# Binding a DUF86 protein with a nanobody

This site poses a problem of mixed chemistry: hydrophobic helix surfaces lie among charged side chains, so a binder must cover the first without stranding the second away from water. The target is a DUF86 domain-containing protein from the Bacteroidota/Chlorobiota group. All structures and binding outcomes here are computed predictions, not measurements.

Target sequence: MSKRDDRLLLQDMAEAVDKILRYTEGRSFDQWQGDEFLQDAVIRNFEVIGEACRHLSHALTREHPDIDWGGIRDFRNLLVHEYFGVDATIVWEILSTDLPKLRTRLHELVGR

Starting nanobody: EVQLVESGGGLVQAGGSLRLSCVASGIKYGFIAAAWYRQPPGNERDWVATIGPAIIEYADSVKGRFTVSRDNAKNTLYLQMNSLEPEDTATYYCWDSIRKIWGQGTLVTVSS

Predicted starting complex, target first:
């Protein structure tokens, strides 16, 4: 993977993270839990994040060990392989606590 | 039923290293978000490190010396502790952030 490919992949990840946070802004857990359309849109963007992450070079990922690249990939694999969907509580916990921090780091890596 | 069991604690001289393990039984999806805490003798339980699903963070007092990691094929969370000092003496606890479950702890004693 070239450095240019890494930058494009990081941009895809950052855009998907921004979408998730925008879609869920101002929502409560109860609103989230009762909105299957919102859940599907969020999960799709998590799949984009994880798929892009799978293609990042080892050089990039080793340079930034504060990002749990393995965890991002593992979560995408979970979302892809669960026929009955992922627990909405788990997805909510991730987007509420961890995702804003990831957003900050991704924008720094992209140069924003 | 989910249970977390820590191991790897013991007596070590200052400057030494230890690797702690936390094995989870009965979990679905492995460790998604997890943390290490420690309780020095006679003190409150202090945060040490957090892993996943996207971001890895460390308390300032351990940054650069401790590394958290996981192997979800083995349902195991690790804490590699290097350059240990007497102030690192504590009972170390594994925490599953999603399921809100503590392990029973493993004692680390660092002698000068």
């Amino acid at each position: 993977m070239s450095k240019r490919d890494d930058r494009l992949l990081l941009q895809d990840m950052a855009e998907a993270v921004d979408k998730i946070l925008r879609y869920t802004e101002g929502r409560s857990f109860d609103q989230w839990q009762g909105d299957e359309f919102l859940q599907d849109a969020v999960i799709r963007n998590f799949e984009v994040i994880g798929e892009a992450c799978r293609h990042l070079s080892h050089a990039l990922t080793r340079e930034h060990p504060d990002i749990d690249w393995g965890g991002i990939r593992d979560f995408r694999n979970l979302l892809v392989h669960e026929y009955f969907g992922v627990d909405a509580t788990i997805v909510w916990e991730i987007l509420s606590t961890d995702l804003p921090k990831l957003r900050t780091r991704l924008h720094e890596l992209v140069g924003r | 039923e989910v249970q977390l069991v820590e191991s790897g604690g013991g007596l070590v001289q200052a400057g030494g290293s230890l690797r702690l393990s936390c094995v989870a039984s009965g979990i679905k999806y492995g460790f998604i978000a997890a943390a290490w805490y420690r309780q020095p003798p006679g003190n409150e339980r202090d945060w040490v490190a957090t892993i996943g699903p996207a971001i890895i963070e460390y308390a300032d007092s351990v940054k650069g010396r401790f590394t958290v990691s996981r192997d979800n094929a083995k349902n195991t969370l690790y804490l590699q502790m290097n350059s240990l000092e007497p102030e690192d003496t504590a009972t170390y606890y594994c925490w599953d952030s999603i399921r809100k479950i503590w392990g029973q702890g493993t004692l680390v004693t660092v002698s000068s």

Numbering is sequential along each chain, not by an antibody scheme. Substitutions are always in the binder, and each mutant is built on and compared with the reference, the best design so far.

1. P53Y changes a CDR2 proline that rests on target I94 and D98 and makes a backbone hydrogen bond to target I72. The predicted consequence for binding is a large gain, and this mutant becomes the reference. Tyrosine contacts target F46, I72, F75, I94 and D98, and its backbone now bonds to D98. The ring probably fills a hydrophobic pocket that proline cannot reach into.

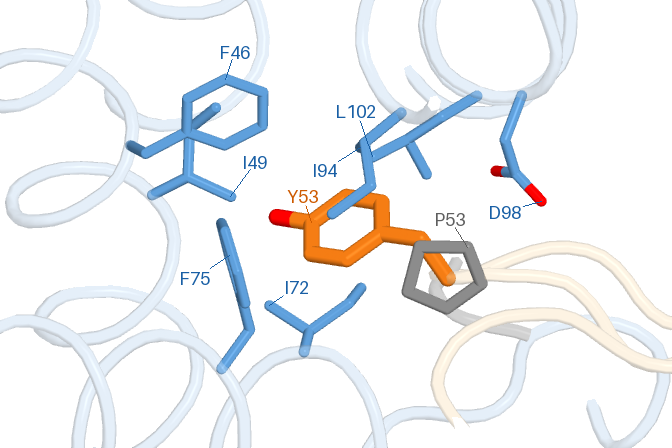
P53Y, with the old side chain gray, the new one orange and target residues, including F46, I72, F75 and I94, blue. Dashes in these pictures mark polar contacts in a single prediction; only those that persist from model to model count as bonds in the text.

2. A33F replaces a CDR1 alanine with no stable target contact. It is predicted to be a setback and is dropped. Phenylalanine meets target E93, I94 and D98, but binder K100 loses its salt bridge to E93. The added contact may not repay crowding an acidic surface.

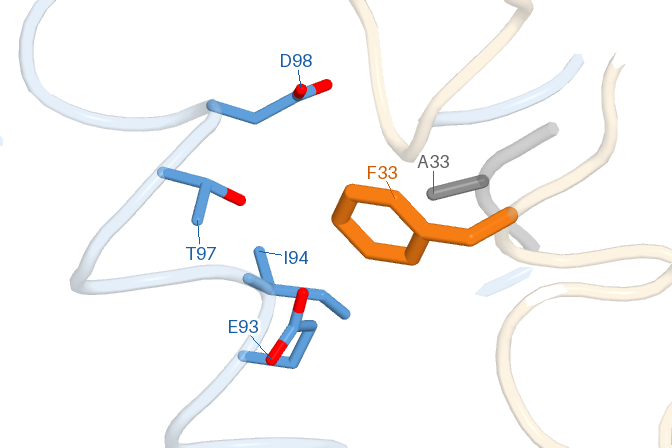
A33F near target E93, I94, T97 and D98.

3. Y53R+I55L replaces the pocket tyrosine and a CDR2 isoleucine lying against target D98, K101 and L102. The binder is predicted to grip far more loosely, and both substitutions are discarded. No reliable pose emerges. Charge in the pocket is a plausible cause, but this pair cannot separate the two effects.

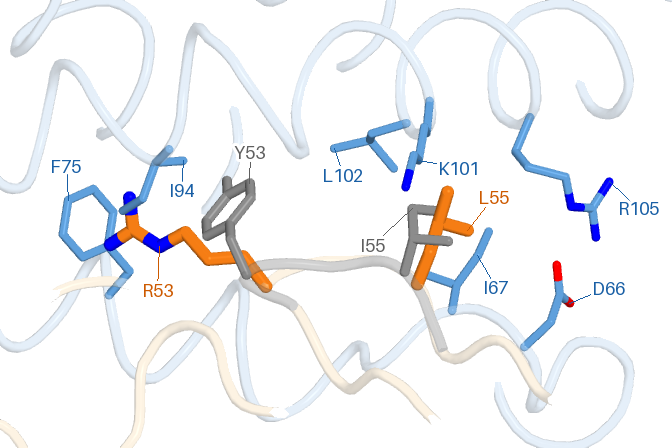
Y53R+I55L laid onto the reference pose, near target F75, I94, K101 and L102.

4. I32G removes a CDR1 side chain covering target I90 and I94. This is expected to lower affinity, so isoleucine stays. Glycine only grazes I94, and binder Y29 loses target E82 and I90, although binder N72 gains a hydrogen bond to target D74. Bulk here probably both covers the target and steadies the loop.

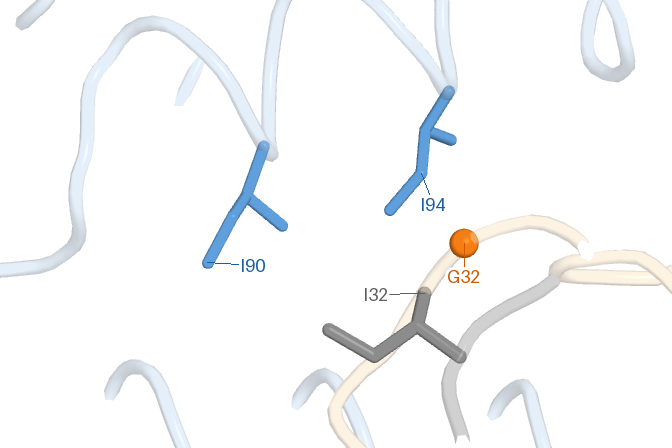
I32G beside target I90 and I94.

5. Y29G strips a CDR1 ring that lies on target L78, E82 and I90. Relative to the reference, it is predicted to bind worse and is set aside. Only a faint contact with L78 survives, suggesting that the lost packing matters.

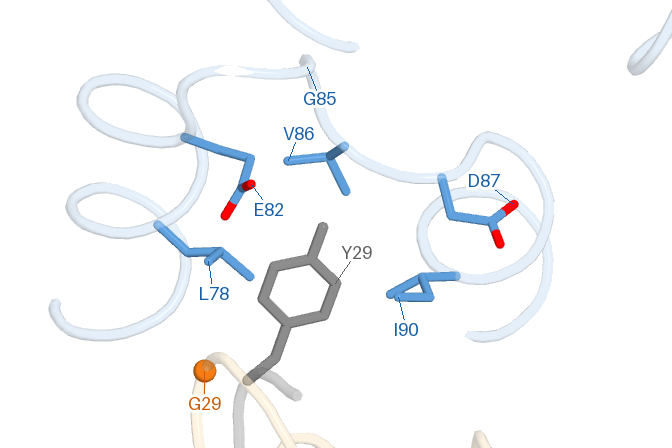
Y29G near target L78, E82 and I90.

6. Y29H+A54V changes that same ring and a CDR2 alanine, which touches target I72 and L102 while its backbone bonds to target D68 and D98. The predicted result is a large loss, and neither is kept. The model finds no convincing complex. Valine may crowd a tight backbone pairing, or histidine may be too polar for its patch.

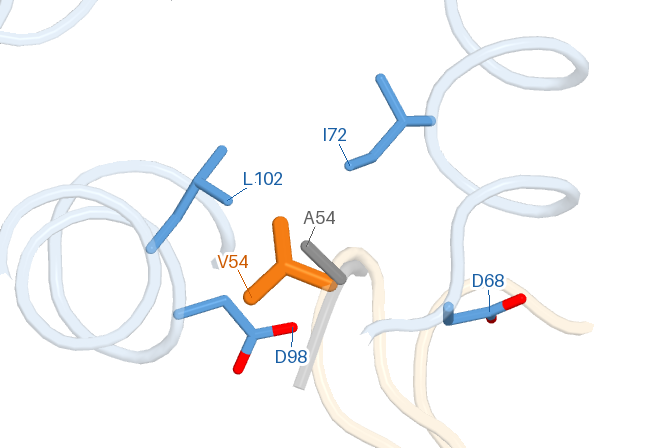
A54V, one of the two substitutions, among target D68, I72, D98 and L102.

7. Y29F removes only the hydroxyl from the ring on target L78, E82 and I90. The prediction is a wash, so tyrosine remains. Phenylalanine keeps L78 and E82 but not I90, and binder N72 bonds to target D74. Taken with Y29G, this suggests that the ring matters more than its hydroxyl.

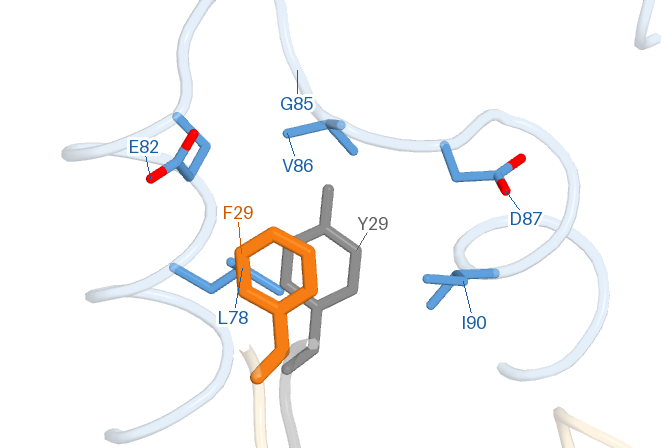
Y29F near target L78, E82 and I90.

8. I55R+K100G replaces the isoleucine on target D98, K101 and L102, and the CDR3 lysine paired with target E93. The modelled grip is far looser, and the reference stands. The binding mode becomes uncertain. Arginine could be repelled by target K101, while glycine cannot make the salt bridge; either or both may be responsible.

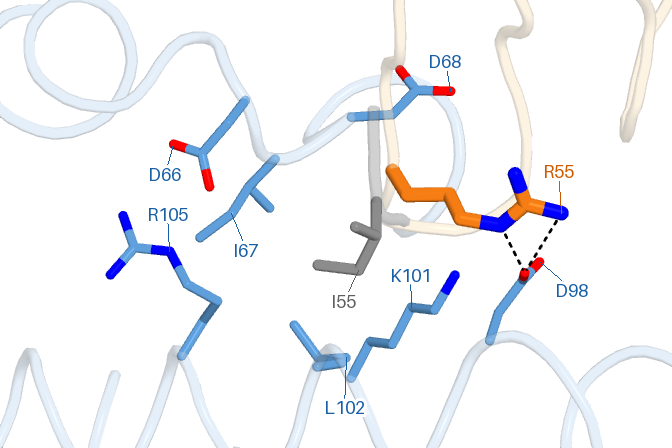
I55R, one of the two substitutions, near target D98, K101, L102 and R105.

9. Y29I+Y53D replaces both the ring on target L78, E82 and I90 and the ring in the pocket. Affinity is expected to fall sharply, so the pair is dropped. No dependable pose results. Burying aspartate near target D98 looks costly, though Y29I may contribute.

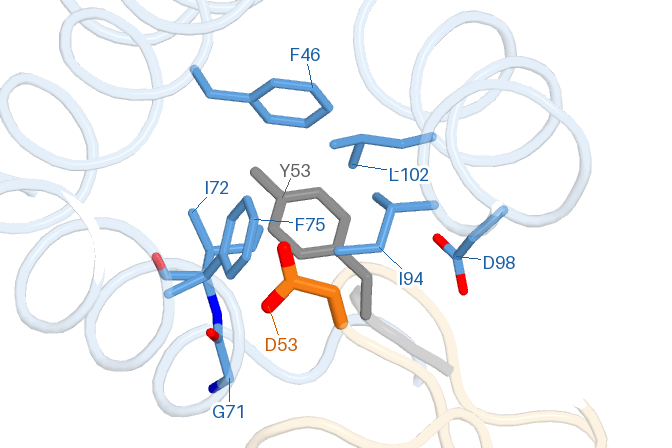
Y53D, from the double mutant laid onto the reference pose, near target F46, I72, F75 and D98.

10. Y53R alone replaces the tyrosine touching target F46, I72, F75, I94 and D98. It is predicted to bind far worse than the reference and is discarded. Again the model cannot place the binder with confidence, plausibly because the pocket accommodates charge poorly. This substitution is enough to account for mutant 3, leaving the effect of I55L unknown.

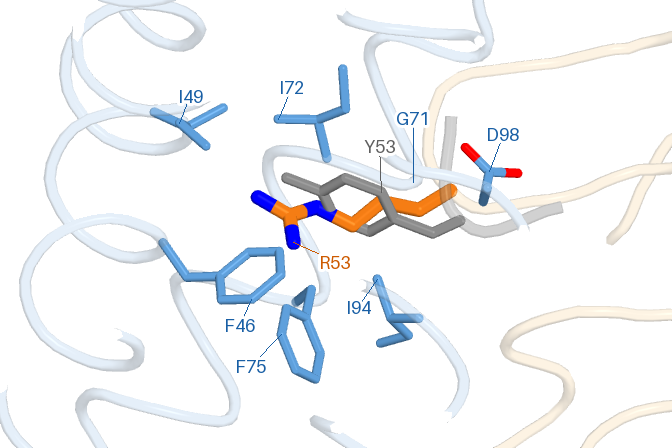
Y53R laid onto the reference pose, among target F46, I72, F75 and I94.

11. I32R changes the isoleucine over target I90 and I94. The predicted effect on complex formation is a gain, and this becomes the reference. Arginine contacts target F75 and I90, and binder Y29 picks up target V86. No new salt bridge appears, so the benefit may come from a long side chain lying across hydrophobic surface with its charged tip near water.

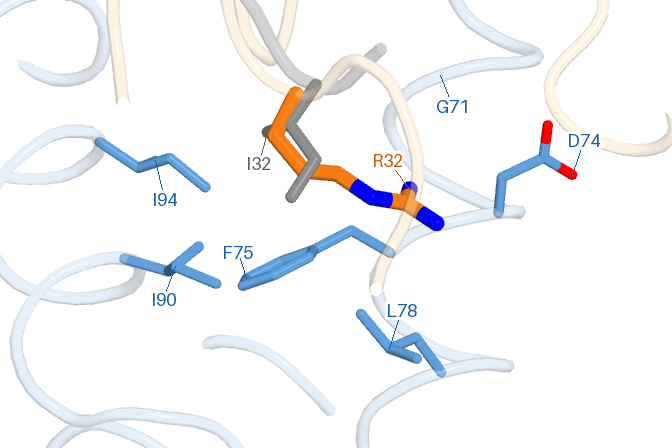
I32R near target D74, F75, I90 and I94.

12. R99N changes a CDR3 arginine with no persistent target contact. It is expected to make little difference and is not adopted. Asparagine also stays clear of the target, which fits the outcome, although binder Y29 adds contact with target D87.

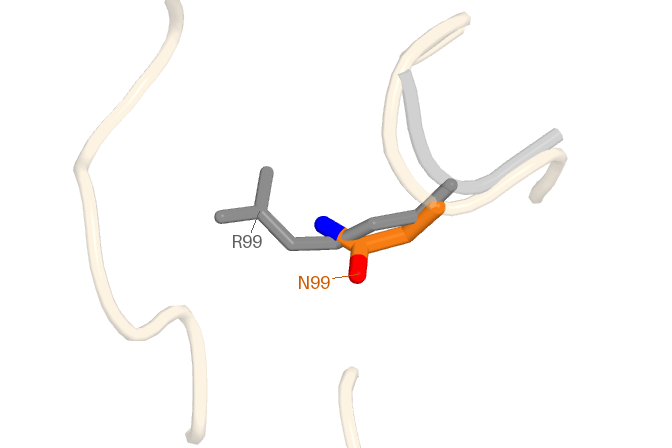
R99N, with no target residue close enough to draw.

13. Y53N replaces the pocket tyrosine, which in this reference also reaches target L99. The binder is expected to hold far more loosely, so tyrosine stays. No trustworthy pose is found. Asparagine is neutral, so charge cannot be the whole problem here; losing the broad ring probably matters too.

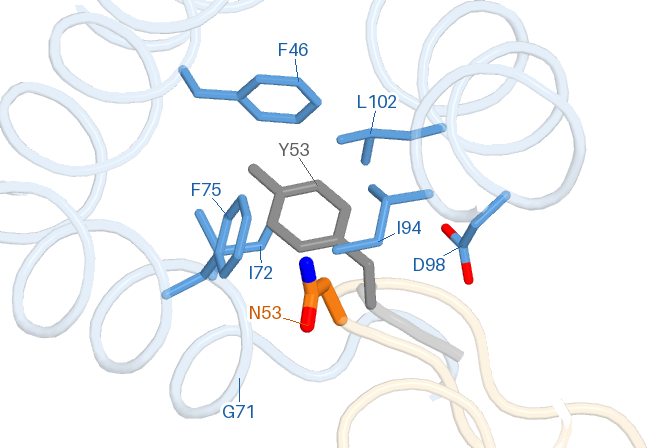
Y53N laid onto the reference pose, among target F46, I72, F75 and I94.

14. G52D+I56M alters a CDR2 glycine that brushes target D98, and an isoleucine that lies on target D66 and D68 and pairs with the D66 backbone. The pair is expected to lower affinity greatly and is set aside. The complex is no longer well defined. Aspartate might repel D98 or distort the loop, but methionine's share is unknown.

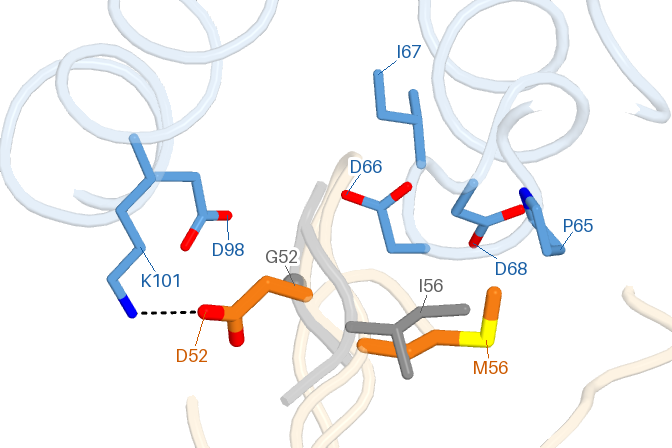
G52D+I56M near target D66, D68, D98 and K101.

15. Y53I puts a branched aliphatic residue in place of the ring on target F46, I72, F75, I94, D98 and L99. Its computed binding is far worse than that of the reference, and it is dropped. The pose is again unresolved. Hydrophobicity alone seems insufficient, and the pocket likely rewards the reach and flat shape of a ring.

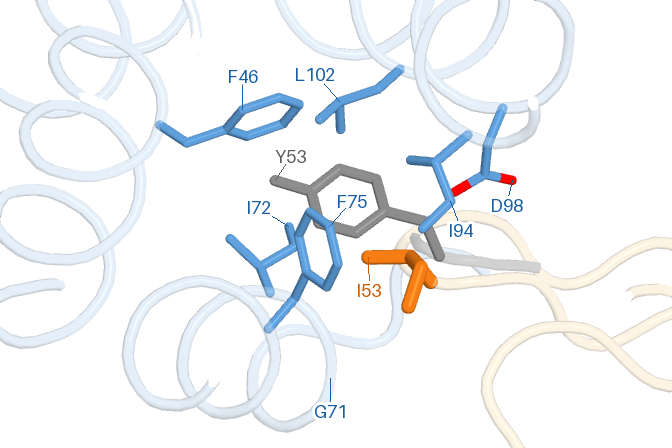
Y53I laid onto the reference pose, among target F46, I72, F75 and I94.

16. A33F+S97K changes the alanine that lacks a stable contact and a CDR3 serine that skims target E93. Predicted complex formation is about unchanged, and the reference stays. Both new side chains touch target T97, and phenylalanine also meets target D98, which binder Y53 stops packing against. Lysine may offset the cost seen in mutant 2, but the reference has also changed since then.

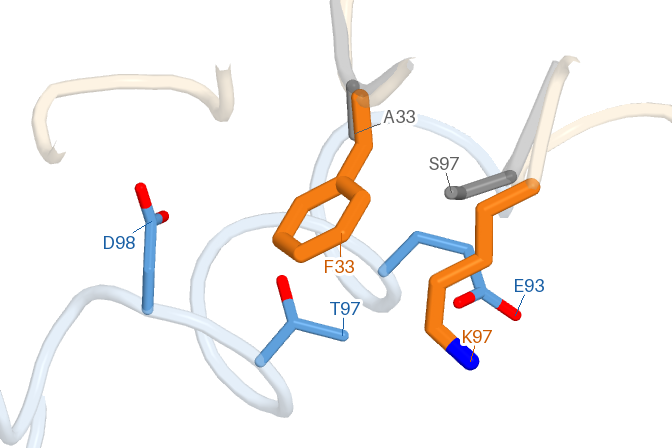
A33F+S97K near target E93, T97 and D98.

17. S97K+R99N changes the serine near target E93 and the arginine that makes no lasting contact. It is predicted to be an improvement and becomes the reference. Neither new residue holds a steady target contact. Elsewhere, binder Y29 bonds to the target D87 backbone and binder R32 and I98 gain target I94, while binder Y53 loses its packing on target D98. The effect may be indirect, through loop shape. R99N alone looked neutral, but S97K never appears alone, so the credit belongs to the pair.

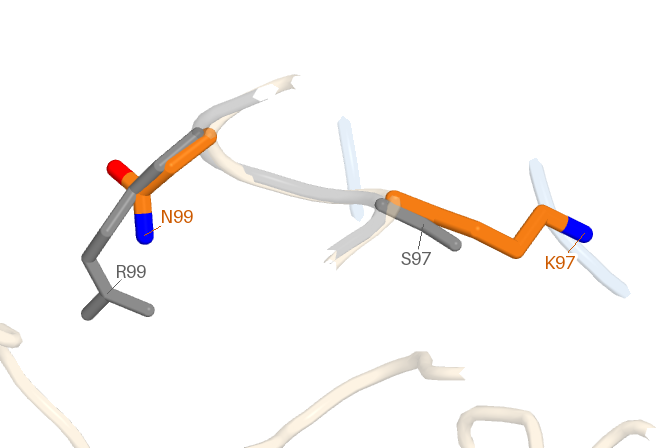
S97K+R99N, with no target residue close enough to draw.

The best design overall carries I32R+P53Y+S97K+R99N. It is predicted to bind far better than the starting nanobody, with a confidently modelled interface.

Final nanobody: EVQLVESGGGLVQAGGSLRLSCVASGIKYGFRAAAWYRQPPGNERDWVATIGYAIIEYADSVKGRFTVSRDNAKNTLYLQMNSLEPEDTATYYCWDKINKIWGQGTLVTVSS

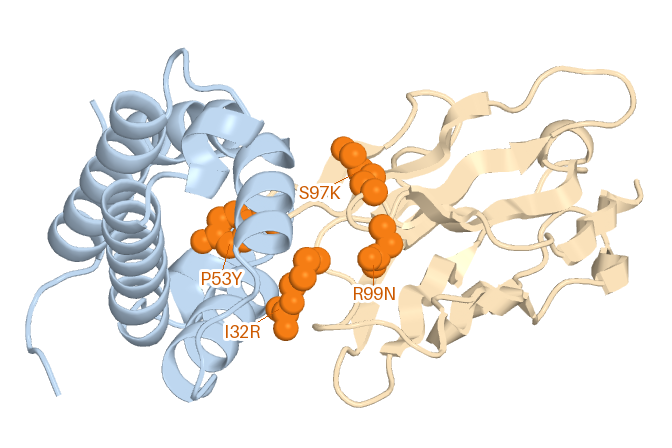
The final complex, with the target pale blue, the binder pale orange and side chains that differ from the start as orange spheres.

The predictions favor, above all, tyrosine at binder position 53, filling the pocket lined by target F46, I72, F75, I94, L99 and L102. Arginine, asparagine and isoleucine each fare far worse there, as does a pair containing aspartate. In CDR1, the predictions favor an aromatic ring at 29 over target L78 and a long side chain at 32, with arginine the best tried, over target F75 and I94. Avoid glycine at either position, and note that phenylalanine at 33 brings no predicted gain.

Around this core, binder A54, I55 and I56 make backbone hydrogen bonds to target D66, D68 and D98, and binder I98 covers target I90 and I94. Salt bridges join binder E57, R70 and K100 to target K101, D68 and E93, respectively. Positions 52, 54, 55, 56 and 100 change only in paired mutants, all with large predicted losses, so keeping them is prudent although their individual needs are unresolved. In CDR3, the predictions favor K97 and N99 together.